# Side chains at the interface of a thioesterase minibinder

The target is a bacterial thioesterase: MSCSGIMKIPEGYQLFEYVDPFEDLVGPLCFKETGTGDLIFAFEAGPRHANTSGKIHGGMLMTFADFALCLTAIHGLPGERCVTVSLNCEFTAPGEVGDFIQSTAKVVRRTRSLAFVRGEIMAEKRILLNYSAIVKRLPRTNAQRRDKLS

The starting minibinder is: SNKLKEEVLREVRKAYKIAEKFEDMMDDFFDAGEGSGEEGMEILRKLQKAYQAVSTLVDIKDAVKNQDVSEEQLKKWLEIIAEKIEIIKALAQ

Co-folded model of the target and the binder:
Amino acid sequence: MSCSGIMKIPEGYQLFEYVDPFEDLVGPLCFKETGTGDLIFAFEAGPRHANTSGKIHGGMLMTFADFALCLTAIHGLPGERCVTVSLNCEFTAPGEVGDFIQSTAKVVRRTRSLAFVRGEIMAEKRILLNYSAIVKRLPRTNAQRRDKLS
Amino acid sequence: SNKLKEEVLREVRKAYKIAEKFEDMMDDFFDAGEGSGEEGMEILRKLQKAYQAVSTLVDIKDAVKNQDVSEEQLKKWLEIIAEKIEIIKALAQ
């Protein structure tokens, strides 16, 4: 079941232009570009994201981090995709059902074949997770675009 | 002082040049398709250490450019930059 067909995304946000079945399963994961060209990523935390304690599952936060870091790494680089080589996370506070969870990230360094990205996930003023990643830069091939589903 | 700020920025640029040589070496390993087994894990560990060193240098550069910073803090950053340079050099060997 696709959540994107039932749930509205937050005003000003958009979905990534390529279909990702896993992200659509747990999403919608969305982002917006600010006036300065920076990206802000978001999802609305719901009961289906919760673990047995009622807190947002750590794996969901890691999935969201991977979404944010990858899109940050390829932003402004048409025809590029990336593959995560290493993702390190420090969980600093629990997420709650009902949180509007956001992330920002920064490319620390980009080389010929690699990008080093760091970022954080927050709910309002609470930092939920700090992350850092190394991704491998690759050309995009044969991806399903969302606008071709209609 | 402006002289000390310029020295900090100059030492960051020096560290970046050393990091570029290391990064070029690592790009060559990844372009060759290597990345599995014990050798691949050792290379990944080196990349993570270099990344952390470079991340610190970026933070210092941004702070020097965007904030009023005391002379004592600038001197501390010069020591940190020198340490990161030695780390990056060791990783490149």

All structures and binding effects described here are computed predictions, and none has been measured.

## The strand around target F116 and the neighboring loop

The first design makes the replacement Y51->F in the binder's second helix, and predicted binding is improved. Both rings rest against target F116, and elsewhere binder D31 gains a salt bridge to target K136. Phenylalanine is tyrosine without the hydroxyl, so this spot may prefer a ring with no polar group to satisfy. The design becomes the reference, the best so far, which each new design is built on and compared with.

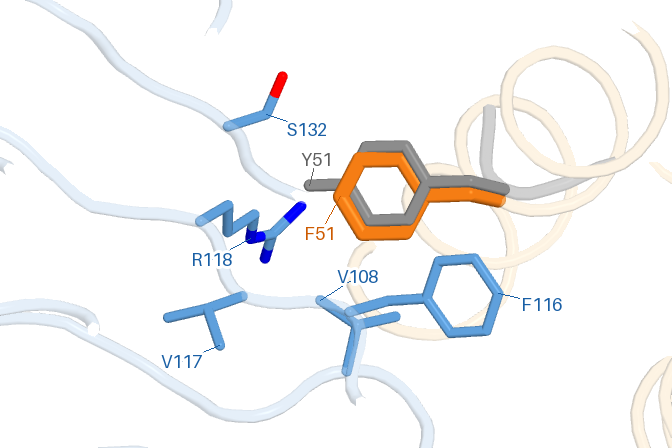
Y51->F beside target V108, F116 and R118, with the old side chain in gray, the new one in orange and target residues in blue. These views use one predicted model apiece and draw its polar contacts as dashes; the text counts only contacts that most of the models share.

F30->K, in the first helix, reduces predicted binding. The phenylalanine lies against target L114, whereas the lysine only grazes target V85 and K136. A charged, flexible side chain is probably a poor substitute for a ring on this nonpolar patch, and F30 stays.

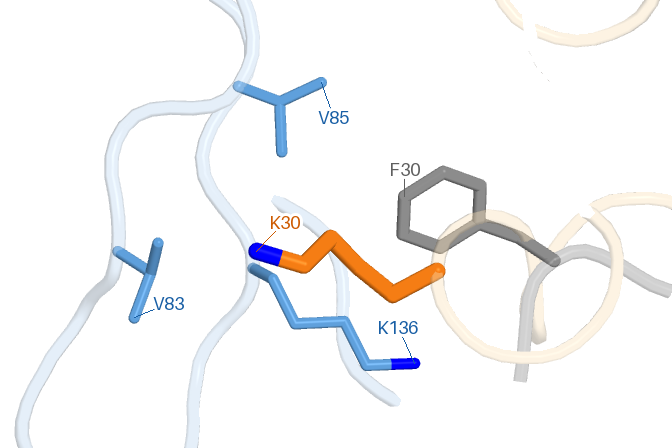
F30->K near target V83, V85 and K136, with the old binder laid onto the new pose.

With E23->W, also in the first helix, predicted binding is essentially unchanged. Tryptophan gives up the glutamate's salt bridge to target R109 and spreads over target R109, T111 and F116. Among other shifts, binder E20 pairs with that arginine, while hydrogen bonds to target S113 and R118 disappear. Gains and losses seem to cancel, and the reference keeps E23.

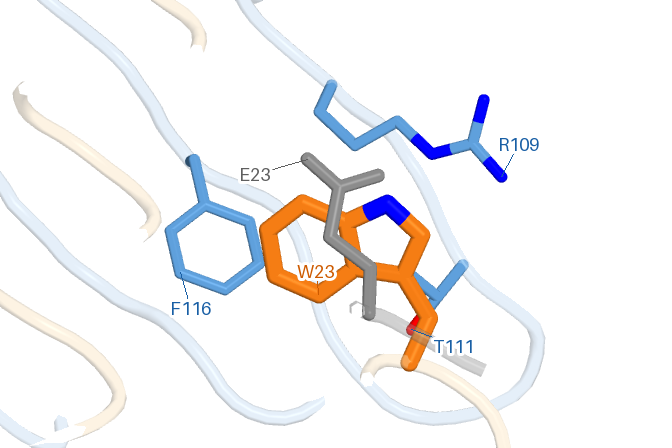
E23->W with target R109, T111 and F116.

Combining E23->K with V58->N in the second helix is strongly disfavored by the calculation. In the reference, binder E23 pairs with target R109, and binder V58 just reaches target K106 and V108. The variant has no reliable bound structure, so its contacts cannot be read. Repulsion between lysine and arginine is plausible, but neither replacement can be singled out.

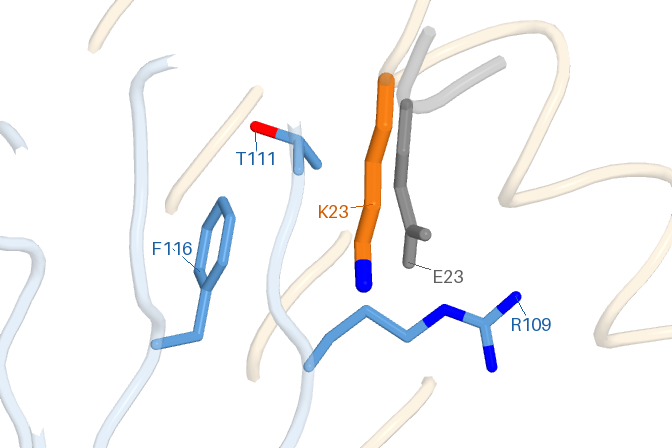
The site of E23->K, with target R109, T111 and F116.

A design carrying E23->S and F30->I is expected to be a weaker binder. Serine loses the salt bridge to target R109, and isoleucine only brushes target L114, where the ring sat. Both smaller side chains seem to fall short of their partners, though their shares of the loss are unknown. Neither is kept.

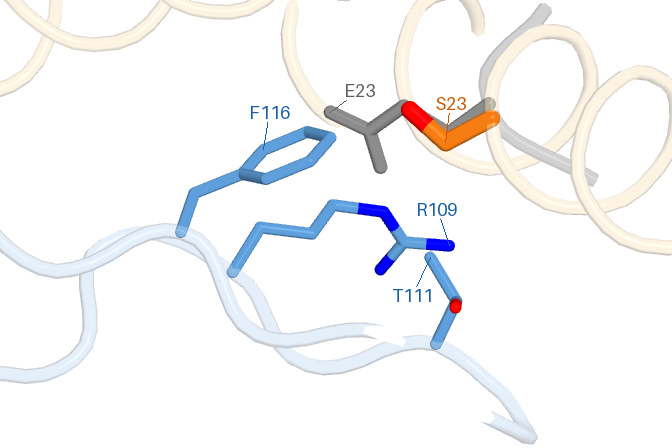
E23->S next to target R109, T111 and F116.

D27->A, in the first helix, lowers predicted binding. The aspartate is closely tied to a target loop, with hydrogen bonds to T111, S113 and the backbone of R112 and S113, plus a salt bridge to R112. Alanine touches target L114 instead, which apparently cannot make up for that polar network.

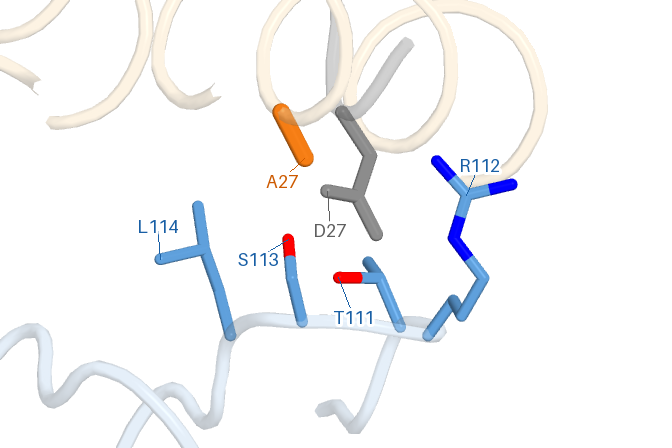
D27->A at target T111, R112, S113 and L114.

Back on the second helix, the calculation disfavors F51->Q. Glutamine still meets target F116, and it adds contact with target I134 and a hydrogen bond to the backbone of target A133. Meanwhile, binder S55 loses its hydrogen bond to target R118. The new bond may not repay the cost of burying an amide in place of a hydrophobic ring.

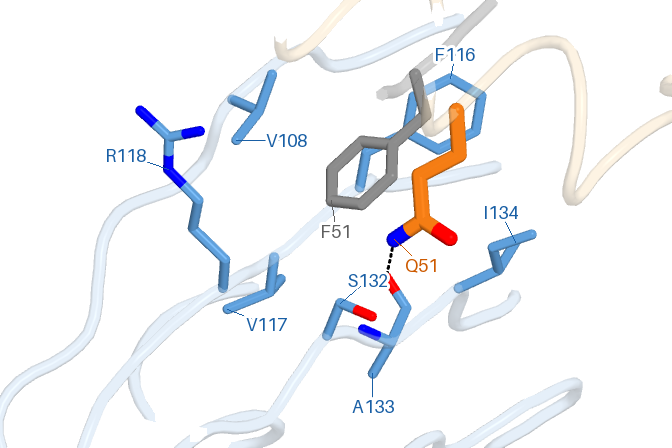
F51->Q among target F116, R118, A133 and I134.

One helical turn along, S55->Y sharply reduces predicted binding. The small serine fits against target V108 and hydrogen-bonds to target R118. With tyrosine, the binder cannot be placed on the target with confidence, perhaps because there is too little room for a ring.

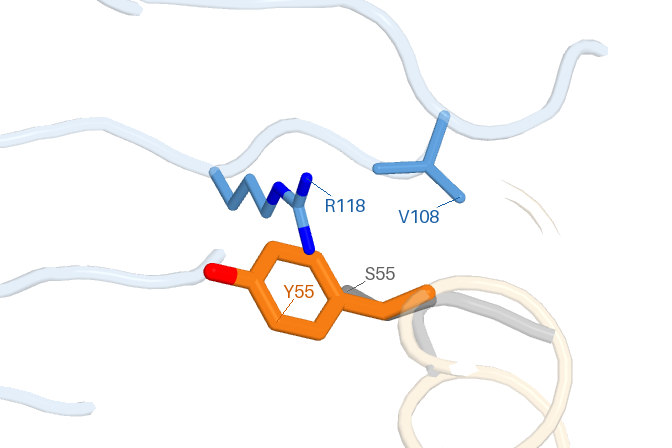
S55->Y near target V108 and R118, with the variant laid onto the earlier design's pose.

Together, F51->S and D62->K are expected to give a much weaker binder. These second-helix replacements remove the ring on target F116 and reverse a charge that paired with target K106. Either could hurt, and no dependable model of the complex emerges to show what happens.

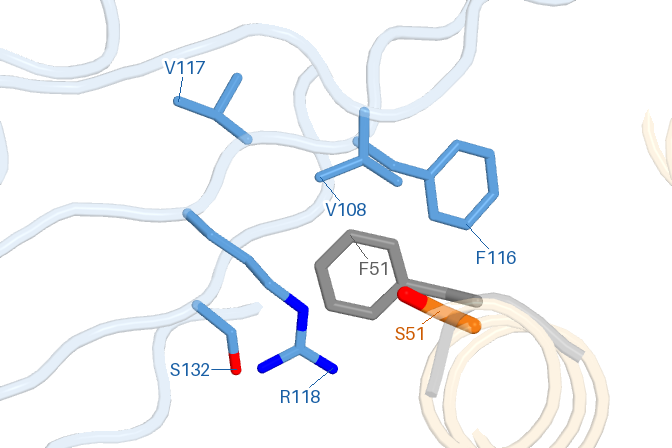
The site of F51->S, with target V108, F116 and R118.

Predicted binding falls steeply with D27->K. Lysine makes none of the aspartate's hydrogen bonds to the loop and hardly reaches target R112, which also loses its salt bridge with binder D28. The loss is larger than with alanine, plausibly because a positive charge now faces the arginine.

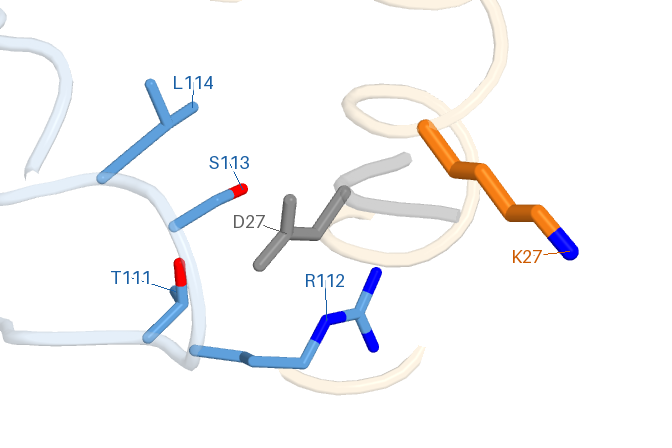
D27->K beside target T111, R112 and S113.

F51->A on its own is heavily disfavored by the calculation. A methyl group replaces the ring that lay on target F116, and the prediction settles on no trustworthy binding arrangement. Taken with the tyrosine and glutamine results, this suggests that position 51 needs both bulk and nonpolar character. The reference still carries only Y51->F.

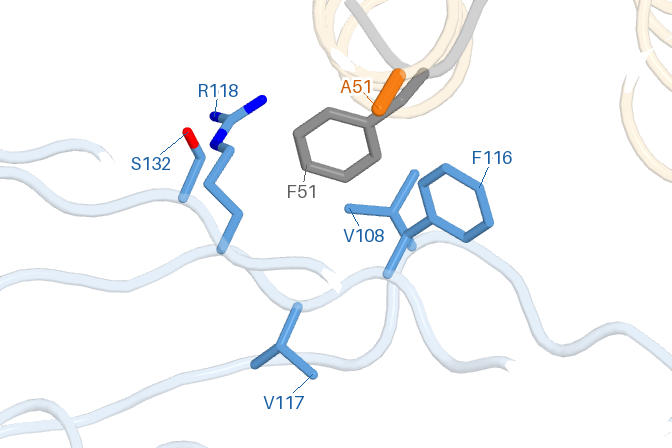
The site of F51->A, with target V108, F116 and S132.

## Target K106, V108 and R118, and the loop again

V58->F improves predicted binding. Where valine made only glancing contact, phenylalanine settles against target K106 and V108, and its longer reach is the likely benefit. Binder Y16, F30 and F51 also gain contacts, with target R109, K136 and A133 respectively. The salt bridge from binder D62 to target K106 is lost, so it appears dispensable here. This design is the new reference.

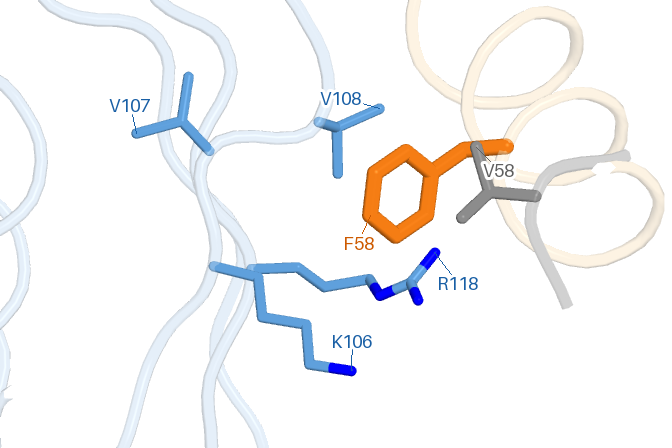
V58->F with target K106, V107, V108 and R118.

At the loop, D27->S is expected to weaken binding. Serine keeps a hydrogen bond to target T111 and touches target L114, but drops the aspartate's bonds to target S113 and the loop backbone. A neutral hydroxyl seems unable to do the work of a carboxylate, and D27 remains.

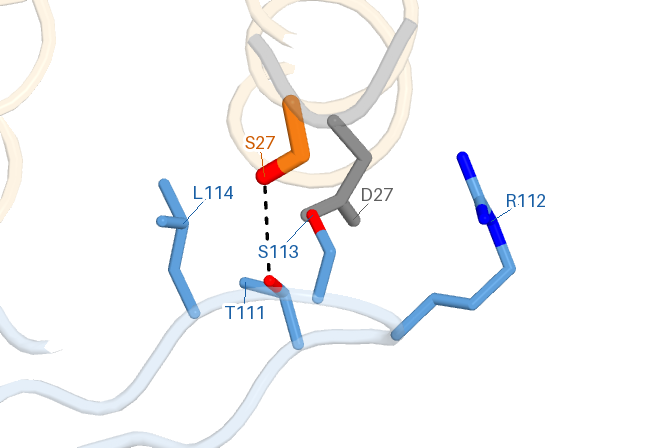
D27->S at target T111, R112, S113 and L114.

S55->M greatly reduces predicted binding. In this reference the serine only skims target V108 and R118, while methionine packs against both, so the contacts alone do not explain the result. Since tyrosine also fares badly here, crowding or the loss of a small polar group is a possible cause. S55 is retained.

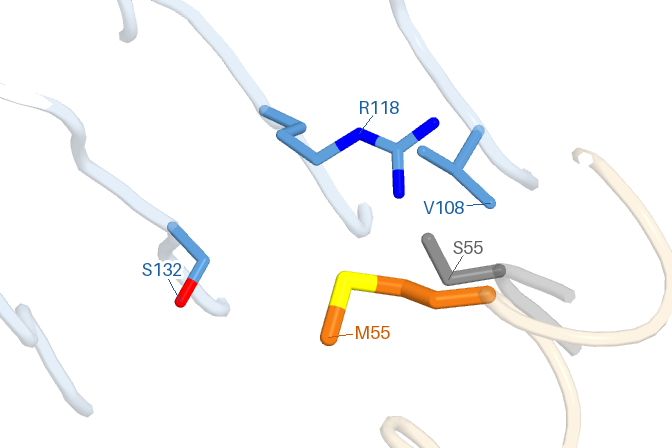
S55->M among target V108, R118 and S132.

## The strand surface at target V85, R109 and F116

The calculation favors G40->F, in the second helix. Glycine has no lasting contact with the target, whereas phenylalanine reaches target V85. Covering that nonpolar side chain may help, as may removing a glycine from a helix. Polar contacts shift too, with binder D31 taking over from D27 in a hydrogen bond to target S113. F40 joins the reference.

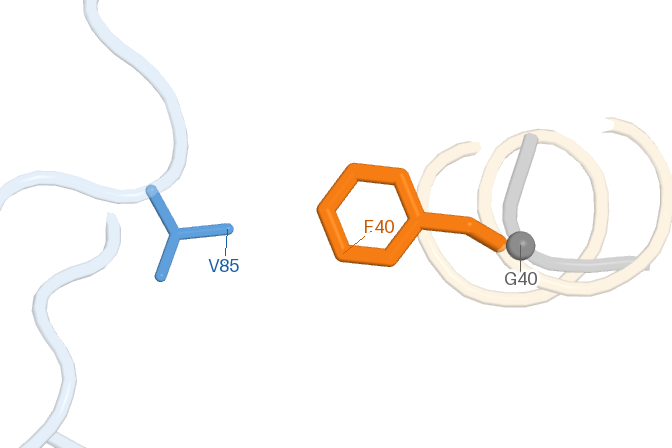
G40->F beside target V85.

Adding A50->Y and V54->M, both in the second helix, is expected to make a stronger binder. Alanine had no consistent partner, but tyrosine lies against target F116. Methionine rests on target R109, as valine did, and binder F51 and S55 now pack against target R118. Fuller coverage of the strands probably accounts for the gain, though the credit belongs to the pair. Both are kept.

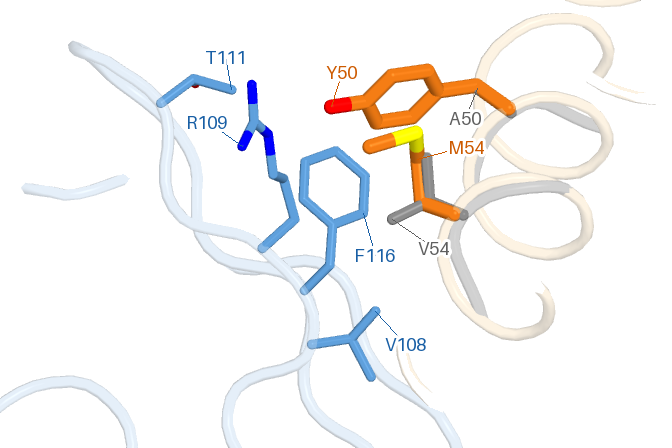
A50->Y and V54->M with target V108, R109, T111 and F116.

## The whole interface

The best design overall combines G40->F, A50->Y, Y51->F, V54->M and V58->F. Its interface is modelled with confidence, and its predicted binding is greatly improved over the start.

Its sequence is: SNKLKEEVLREVRKAYKIAEKFEDMMDDFFDAGEGSGEEFMEILRKLQKYFQAMSTLFDIKDAVKNQDVSEEQLKKWLEIIAEKIEIIKALAQ

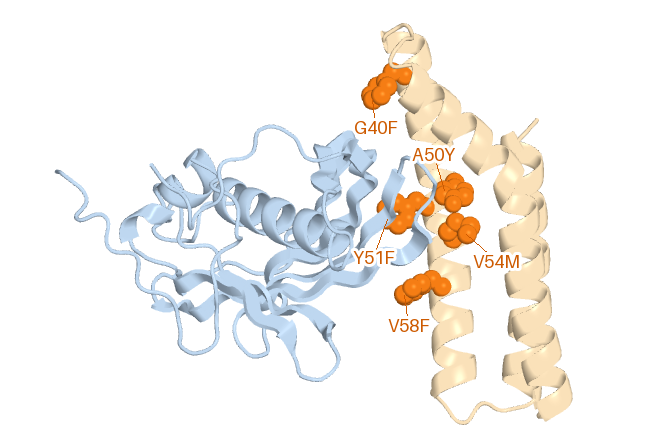
The final complex, with the target in pale blue, the binder in pale orange and side chains that differ from the start as orange spheres.

The predictions favor a binder that covers the target's strands with large, mostly nonpolar side chains. Binder F51 is central, lying among target V108, F116, R118 and I134, and it outperforms tyrosine, glutamine and alanine. Around it, phenylalanine suits binder position 30 by target L114, position 40 by target V85, and position 58 by target K106 and V108. Binder Y50 and M54 are favored as a pair.

At the target's T111 to S113 loop, the predictions favor aspartate at binder position 27, with binder D28 and D31 pairing with target R112. Binder E23 and D59 form salt bridges to target R109 and R118 respectively, although tryptophan does about as well at position 23.

The calculations argue against lysine at binder positions 27 and 30, small neutral residues at 27, and a small or polar residue at 51. Added bulk is not welcome everywhere, either: at position 55, serine is strongly favored over both tyrosine and methionine.